The target is a DUF4879 domain-containing protein from Paenibacillus macerans.

Target sequence: MVWSGISLMSALAFFLLPSSASAAPTPPLTGVSIVGITPDGNGYKGSNSNLSGTECVIAVYCQGTIWAPPNYPVISQGGELVPTTEDRPNEYVTDSGGYVIGTVHYRAFDLSDVTTGILSASAQDYNTPHRTFTDFISIIVS

Starting minibinder: SELMEQILALGFTEEDFAELKSISPDVDEEELQKRALKILQYTKSKGMKISPAQIAEQIAYELNQ

Here is the predicted structure of the unmutated complex.
Amino acid sequence: MVWSGISLMSALAFFLLPSSASAAPTPPLTGVSIVGITPDGNGYKGSNSNLSGTECVIAVYCQGTIWAPPNYPVISQGGELVPTTEDRPNEYVTDSGGYVIGTVHYRAFDLSDVTTGILSASAQDYNTPHRTFTDFISIIVS
Amino acid sequence: SELMEQILALGFTEEDFAELKSISPDVDEEELQKRALKILQYTKSKGMKISPAQIAEQIAYELNQ
């Protein structure tokens, strides 16, 4: 099957390259970063965030591989768990060589479960001794 | 098996799958193959290189939902 000249060349390159999709070593967890918090998880990632409405999405980048359970960053406020659900599928982050080096998790939560103050996002390293990494964000709930 | 043949065709070796199995001892092998194949098809289509442990992480995430 021939798809226009451009597509054919891309397809041939794909089929001719050796496949080594899984040879990479497991990257350790080296950081957790809150990269967005708004109704769609794209928005503000500074030290303060004004939140309103009924539901919010927090986007958390885990650099490396995380330990289970759970296989997602845990959101807490004042030592209390904030219940979350998946807002959208995880996004893989790759280095320049195409190796997966981390994952962005999009977690939805009800604003009724939080108050003005500090939220934390935490995850544990896949590798022993399963060290915990945490990031914080200040929020204002109106 | 047909699933294993497809997995190998994507460049995920028998050694890679053995590592995935060792990390995921509580997952039925056929289910592990089905989920791993889906992840490998996706990452291959995006030009991504993913490790057995990262595949195990994703499968555990999917099963905990």

Every structure here is a model, and every statement about binding comes from a computed assessment of the interface, not from an experiment.

The first design makes the change Y61K in the binder's fourth helix, and predicted affinity is lower. The tyrosine lies against the target's N71, Y72, E86 and N90, with hydrogen bonds to E86 and R107. Lysine forms a salt bridge with E86 and a hydrogen bond to N90, but it gives up Y72 and brings a positive charge close to R107. With both charges present on the target, a neutral, polar ring is probably the easier fit. The starting sequence remains the baseline.

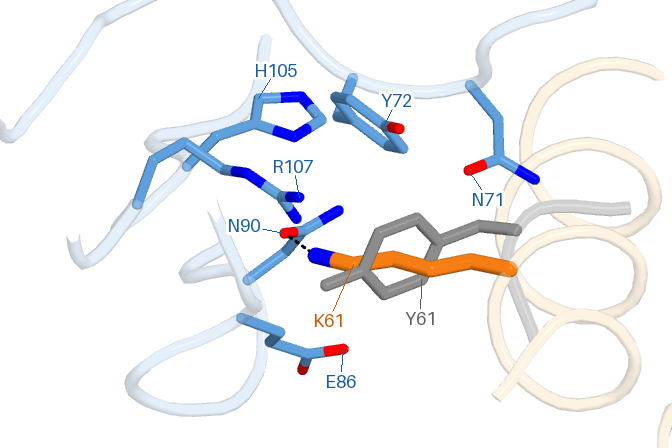
Y61K, with the old side chain in gray, the new one in orange and the target's residues, including Y72, E86 and R107, in blue. Only one of the repeated predictions is pictured each time, with dashes for its possible hydrogen bonds; the discussion ignores those that don't recur across predictions.

D16E, in the second helix, is strongly favored by the calculation. The aspartate touches and hydrogen-bonds to the target's S22, whereas the longer glutamate has no lasting partner. The binder's Q54 also loses touch with the target's P27, and its Q65 with E86. These losses don't explain the gain, though they suggest that the S22 bond is dispensable. D16E joins the baseline.

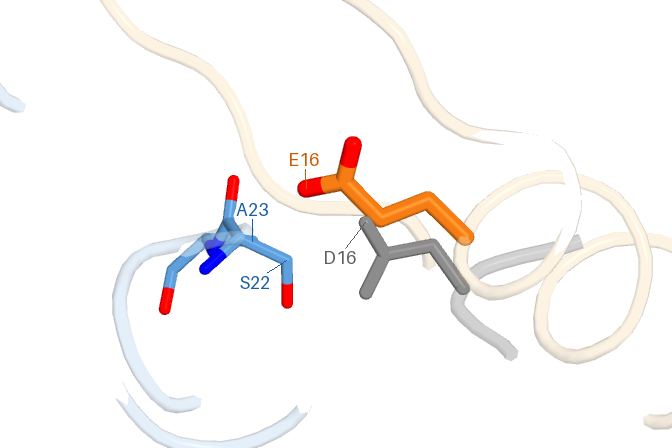
D16E beside the target's S22 and A23.

With E15T and K49Q together, predicted affinity is far lower. Binder position 15 has no persistent target contact in either form. Position 49, in the loop before the fourth helix, pairs its backbone with the target's G98 and V100 and hydrogen-bonds to the backbone of G97. Glutamine keeps all of this and adds a hydrogen bond to Y99. The contacts offer no explanation, and the two changes can't be judged separately, so neither is kept.

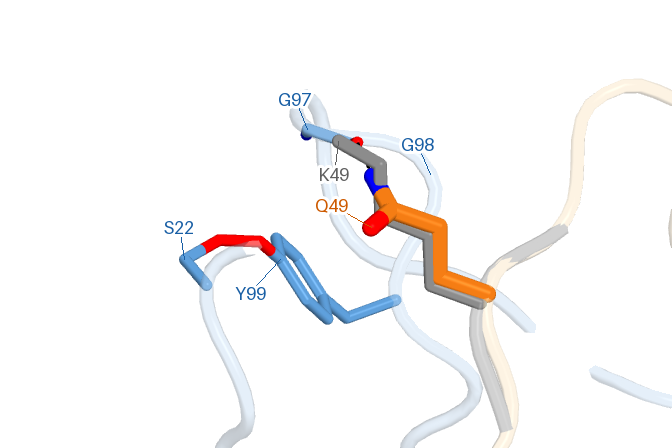
K49Q with the target's G97, G98 and Y99.

The next design combines I50Y with Y61S and is far inferior by the score. The binder can no longer be placed reliably on the target, so only the old contacts offer clues. Its I50 sits against the target's Y92 and V100, where a tyrosine may be too large, while serine is probably too small to cover the patch occupied by Y61. Either change, or both, could be responsible.

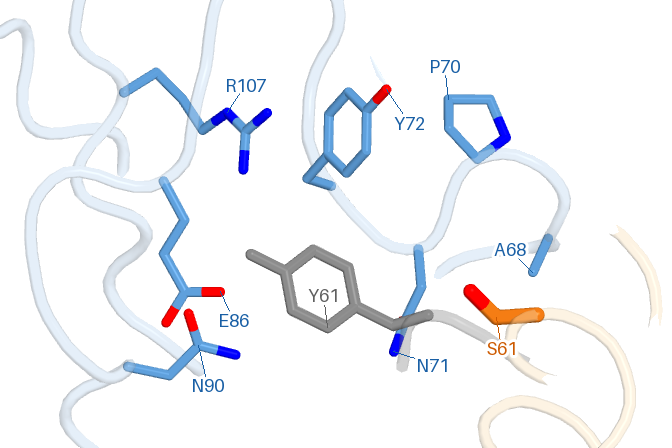
Y61S with target residues including N71, Y72, E86, N90 and R107.

The calculation disfavors E57W, in the fourth helix. The glutamate rests along the target's T65 and I66 and hydrogen-bonds to the I66 backbone. Tryptophan also bonds to that backbone and reaches N71 and H105, but it leaves T65. Elsewhere, the binder's S51 gains contacts with the target's A24 and T26, while its Q58 loses a hydrogen bond to N90. The fit along T65 and I66 may be worth more than the extra surface a large ring can cover.

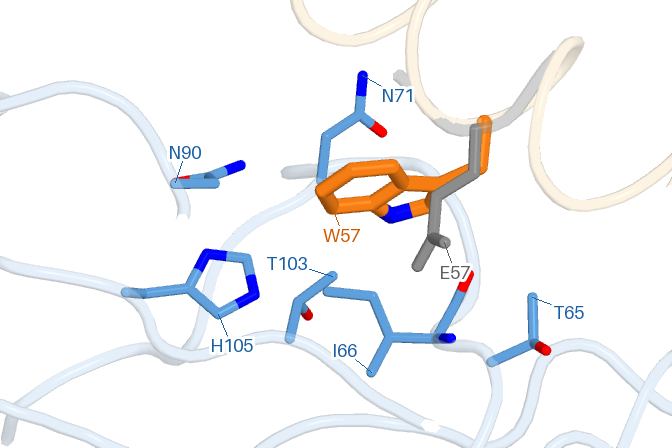
E57W among the target's T65, I66, N71 and H105.

A60G, about one helical turn further on, gives higher predicted affinity. Alanine and glycine both only graze the target's N71, but the backbone of the binder's E57 now forms a hydrogen bond with that asparagine. Glycine usually costs a helix some stability. Here, removing the methyl group may make enough room for N71 to approach the helix backbone. The baseline now carries D16E and A60G.

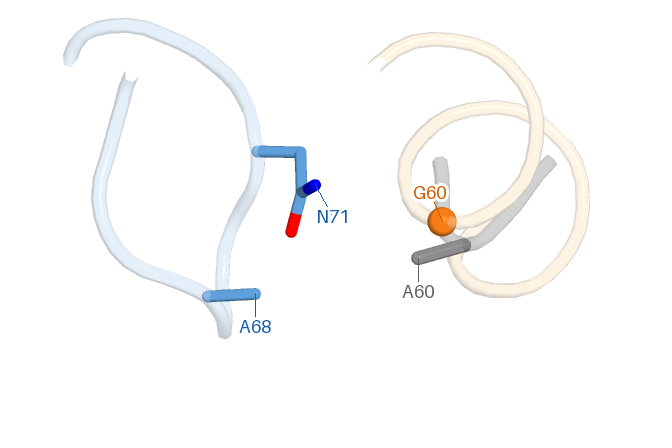
A60G near the target's A68 and N71.

K49V is heavily disfavored by the calculation. Valine preserves the backbone pairing with the target's G98 and V100 and still touches G98 and Y99, but it cannot make lysine's hydrogen bond to G97. The binder's E57 also loses its contacts with T65 and N71, and its Y61 moves off H105. The G97 bond may not be the whole story, since glutamine retained it in an earlier design that also fared badly. Lysine's length or positive charge could matter too.

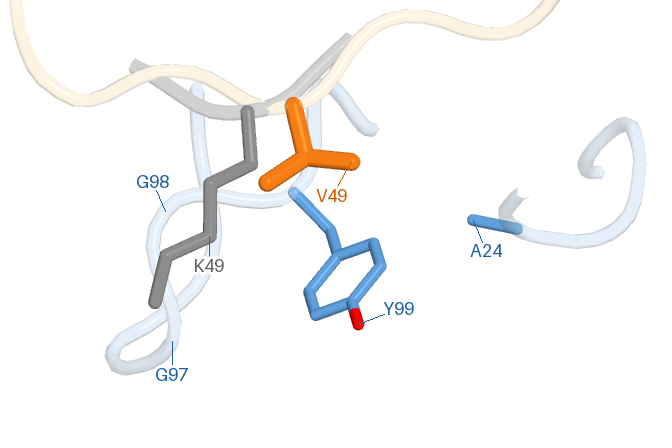
K49V alongside the target's G97, G98 and Y99.

One residue earlier in the loop, M48Q lowers predicted affinity. Both side chains lie against the target's Y92 and T94, and the one contact lost is a distant hydrogen bond from the binder's Q65 to the target's R107. A plausible reading is that methionine's nonpolar chain suits the tyrosine ring and the threonine methyl better than a polar amide does. Methionine stays.

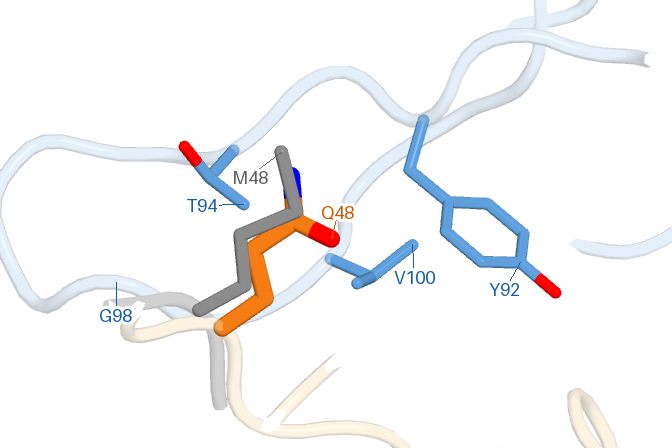
M48Q against the target's Y92 and T94.

By the score, I50W is far inferior to the baseline. Isoleucine contacts the target's Y92 and V100, but with tryptophan in its place the model finds no dependable binding arrangement. This time a single change is enough to cause that. Together with the earlier design containing I50Y, it suggests that this part of the interface has no room for an aromatic ring.

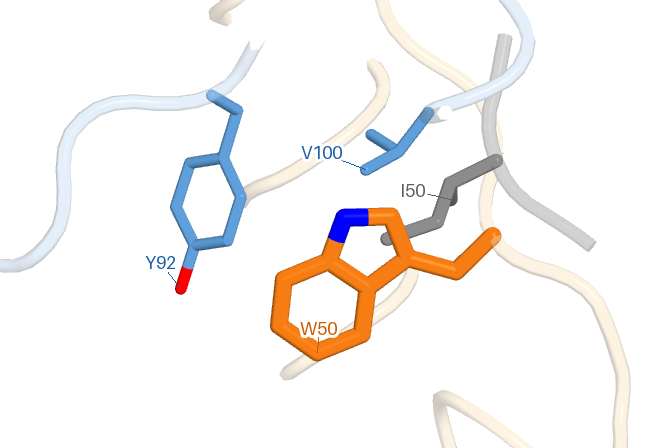
I50W with the target's Y92 and V100.

Pairing I23L with I50V raises predicted affinity. In the binder's second helix, leucine settles against the target's Y126, which isoleucine only brushes. In the loop, the smaller valine keeps V100 and lets go of Y92. The binder's Q58 now touches Y92, its S51 lies against T26, and its Y61 trades the hydrogen bond to R107 for one to the N90 backbone. Better coverage of Y126 and a less crowded loop could each help, but their shares are unknown. Both changes enter the baseline, alongside D16E and A60G.

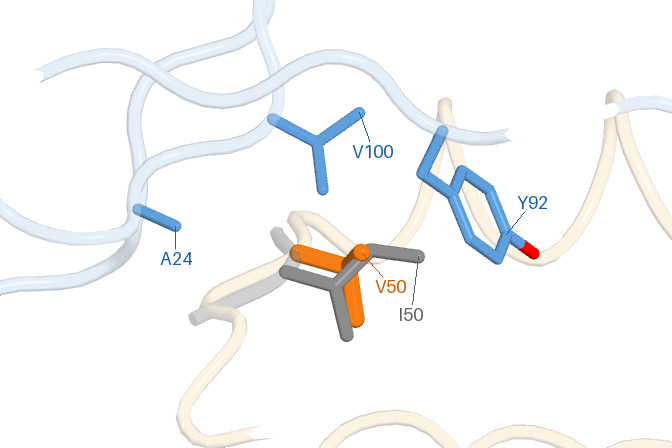
I50V with the target's A24, Y92 and V100.

The combination of K49E and Q58E is strongly disfavored. At position 49, the backbone pairing survives, but the hydrogen bond to the target's G97 does not. At position 58, glutamine's bond to N90 and its packing against Y92 give way to a hydrogen bond with Y92. The binder's Y61 and Q65 lose contacts as well. The added negative charge may be unwelcome, although neither change is isolated. Every design without K49 has so far fared much worse than its baseline.

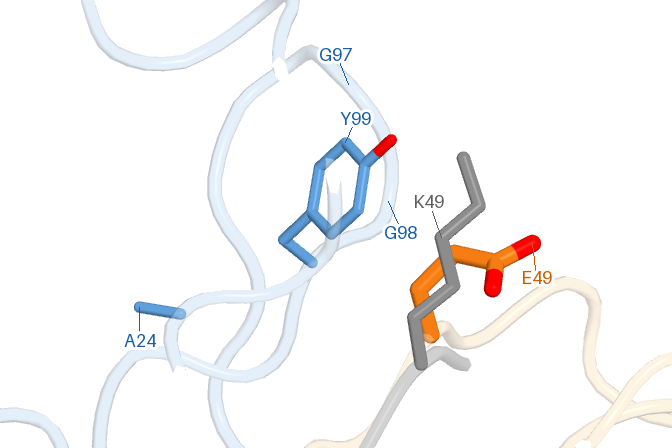
K49E next to the target's G97, G98 and Y99.

Predicted affinity falls sharply with A56R and E57P. Arginine hydrogen-bonds to the target's N71, which alanine hardly reaches. Proline still touches N71, but loses glutamate's hydrogen bonds and its contacts with T65 and I66. The binder shifts, gaining contacts through its second helix while losing some with the target's Y92 and T26. Proline tends to disrupt helices, which makes it a likely culprit, but the arginine may contribute.

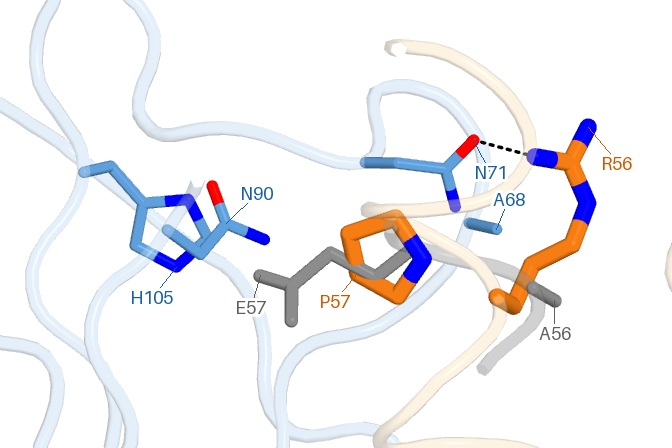
E57P and A56R, with the old binder laid onto the new pose, near the target's A68, N71, N90 and H105.

L23T is inferior by the score. Leucine rests against the target's Y126, while the shorter, more polar threonine makes only glancing contact, much as the original isoleucine does. No other contacts change, which supports the idea that this position benefits from a nonpolar side chain shaped to reach the ring. Leucine is retained.

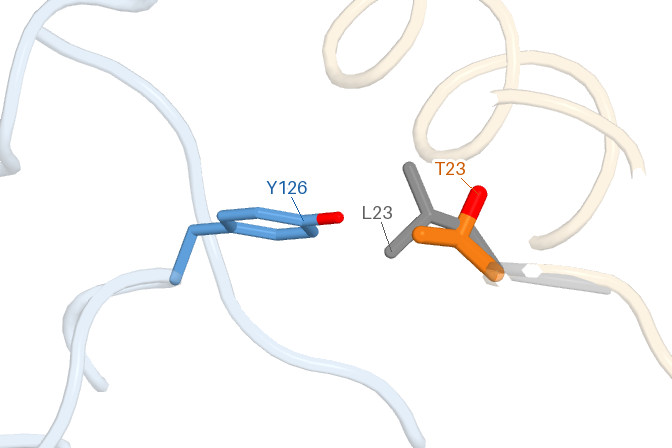
L23T opposite the target's Y126.

For E57D, predicted affinity is much lower. Aspartate keeps the charge and is just one carbon shorter, yet it loses the target's T65 and I66, including the hydrogen bond to the I66 backbone. It bonds to N71 instead, as does the binder's N64, while Y61 loses its bond to the target's N90. Charge alone is evidently not enough. Glutamate's reach and shape seem to matter, as it is the only residue tried here that lies against both T65 and I66.

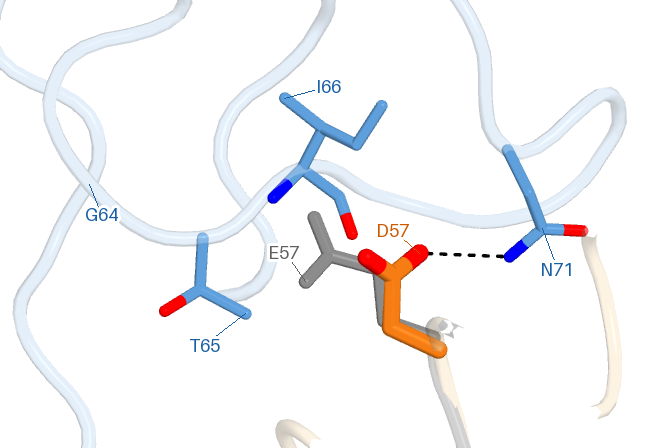
E57D with the target's T65, I66 and N71.

The calculation strongly disfavors Q54M, near the start of the fourth helix. Glutamine touches the target's V100 and hydrogen-bonds to its backbone. Methionine spreads across P27, T65, V100 and G102, but cannot supply that bond. Several neighboring contacts rearrange too, and the binder's S51 loses its hydrogen bond to the target's T26. A polar partner for the V100 backbone appears more valuable here than broader hydrophobic contact.

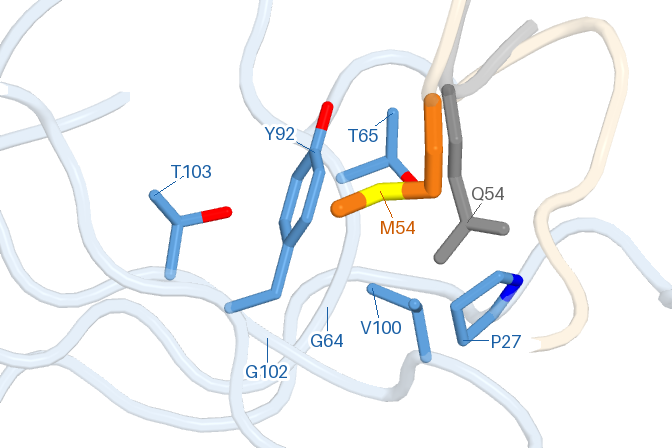
Q54M among the target's P27, T65, V100 and G102.

A design carrying S51M and Q58Y is far inferior by the score. In the loop, methionine keeps contact with the target's A24 and reaches P27, but gives up serine's hydrogen bond and contact with T26. In the helix, tyrosine lies against N90 and Y92 without glutamine's hydrogen bond to N90. The binder shifts, and its Y61 also loses a bond to N90. Replacing two hydrogen-bonding residues with bulkier ones may push it out of position, though their separate effects are unknown.

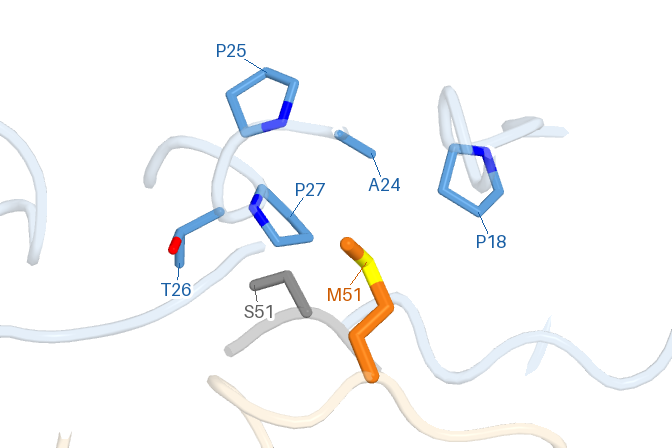
S51M beside the target's A24, T26 and P27.

Q65E, at the binder's C-terminus, brings a large drop in predicted affinity. Glutamine touches the target's Y72 and E86 and hydrogen-bonds to R107. Glutamate makes a salt bridge with R107 and a hydrogen bond to the E86 backbone, but it loses Y72 and places a negative charge near E86. The binder's S51 and Y61 each lose a contact too. This mirrors Y61K: a charge that attracts one of E86 and R107 probably repels the other.

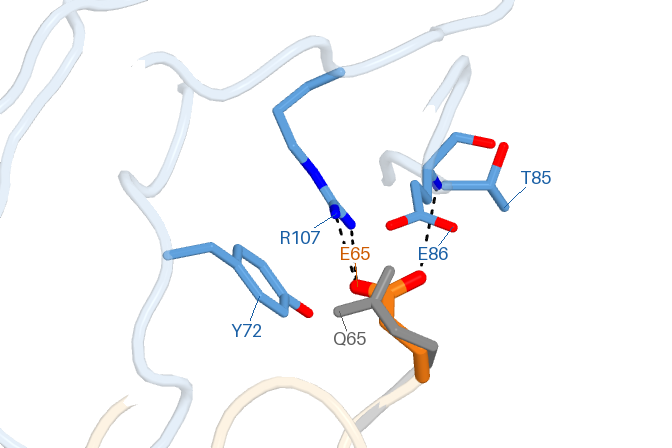
Q65E with the target's Y72, E86 and R107.

The best design overall carries D16E, I23L, I50V and A60G. Its predicted affinity is far higher than that of the starting sequence, and its interface is modeled with confidence.

Final sequence: SELMEQILALGFTEEEFAELKSLSPDVDEEELQKRALKILQYTKSKGMKVSPAQIAEQIGYELNQ

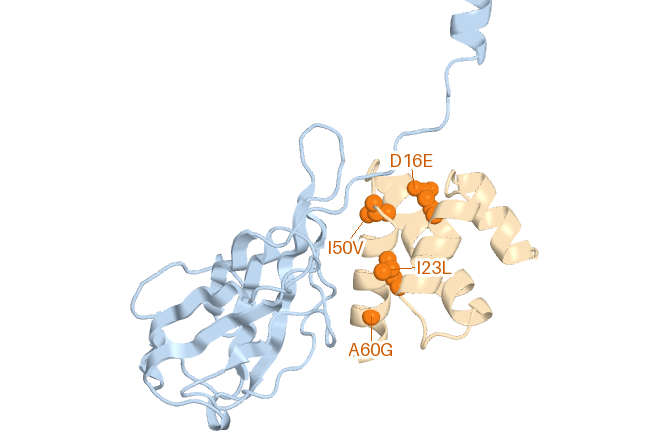
The final complex, with the target in pale blue, the binder in pale orange and the side chains that differ from the start as orange spheres.

The predictions favor a binder that meets this target with a closely fitted loop and the helix that follows it. In the loop, they prefer nonpolar M48 against the target's Y92 and T94, and lysine at 49, where the backbone pairs with the target's G98 and V100. Position 50 suits a compact aliphatic residue such as valine, and designs with an aromatic ring there lose their modeled binding arrangement.

Along the helix, the calculation favors Q54 for its bond to the target's V100 backbone, full-length E57 along T65 and I66, and glycine at 60 beside N71. It also prefers neutral hydrogen-bonding side chains, Y61 and Q65, facing the target's E86 and R107. The binder's S51 and Q58 bond to T26 and N90 and look worth keeping, although they are changed only in combination with other residues. In the second helix, leucine at 23 is favored against the target's Y126, and glutamate beats aspartate at 16 for reasons the contacts don't reveal.

The changes to avoid, according to these predictions, are those that trade a well-placed hydrogen bond for bulk, shorten a side chain that must reach the target, or put a charge next to both E86 and R107.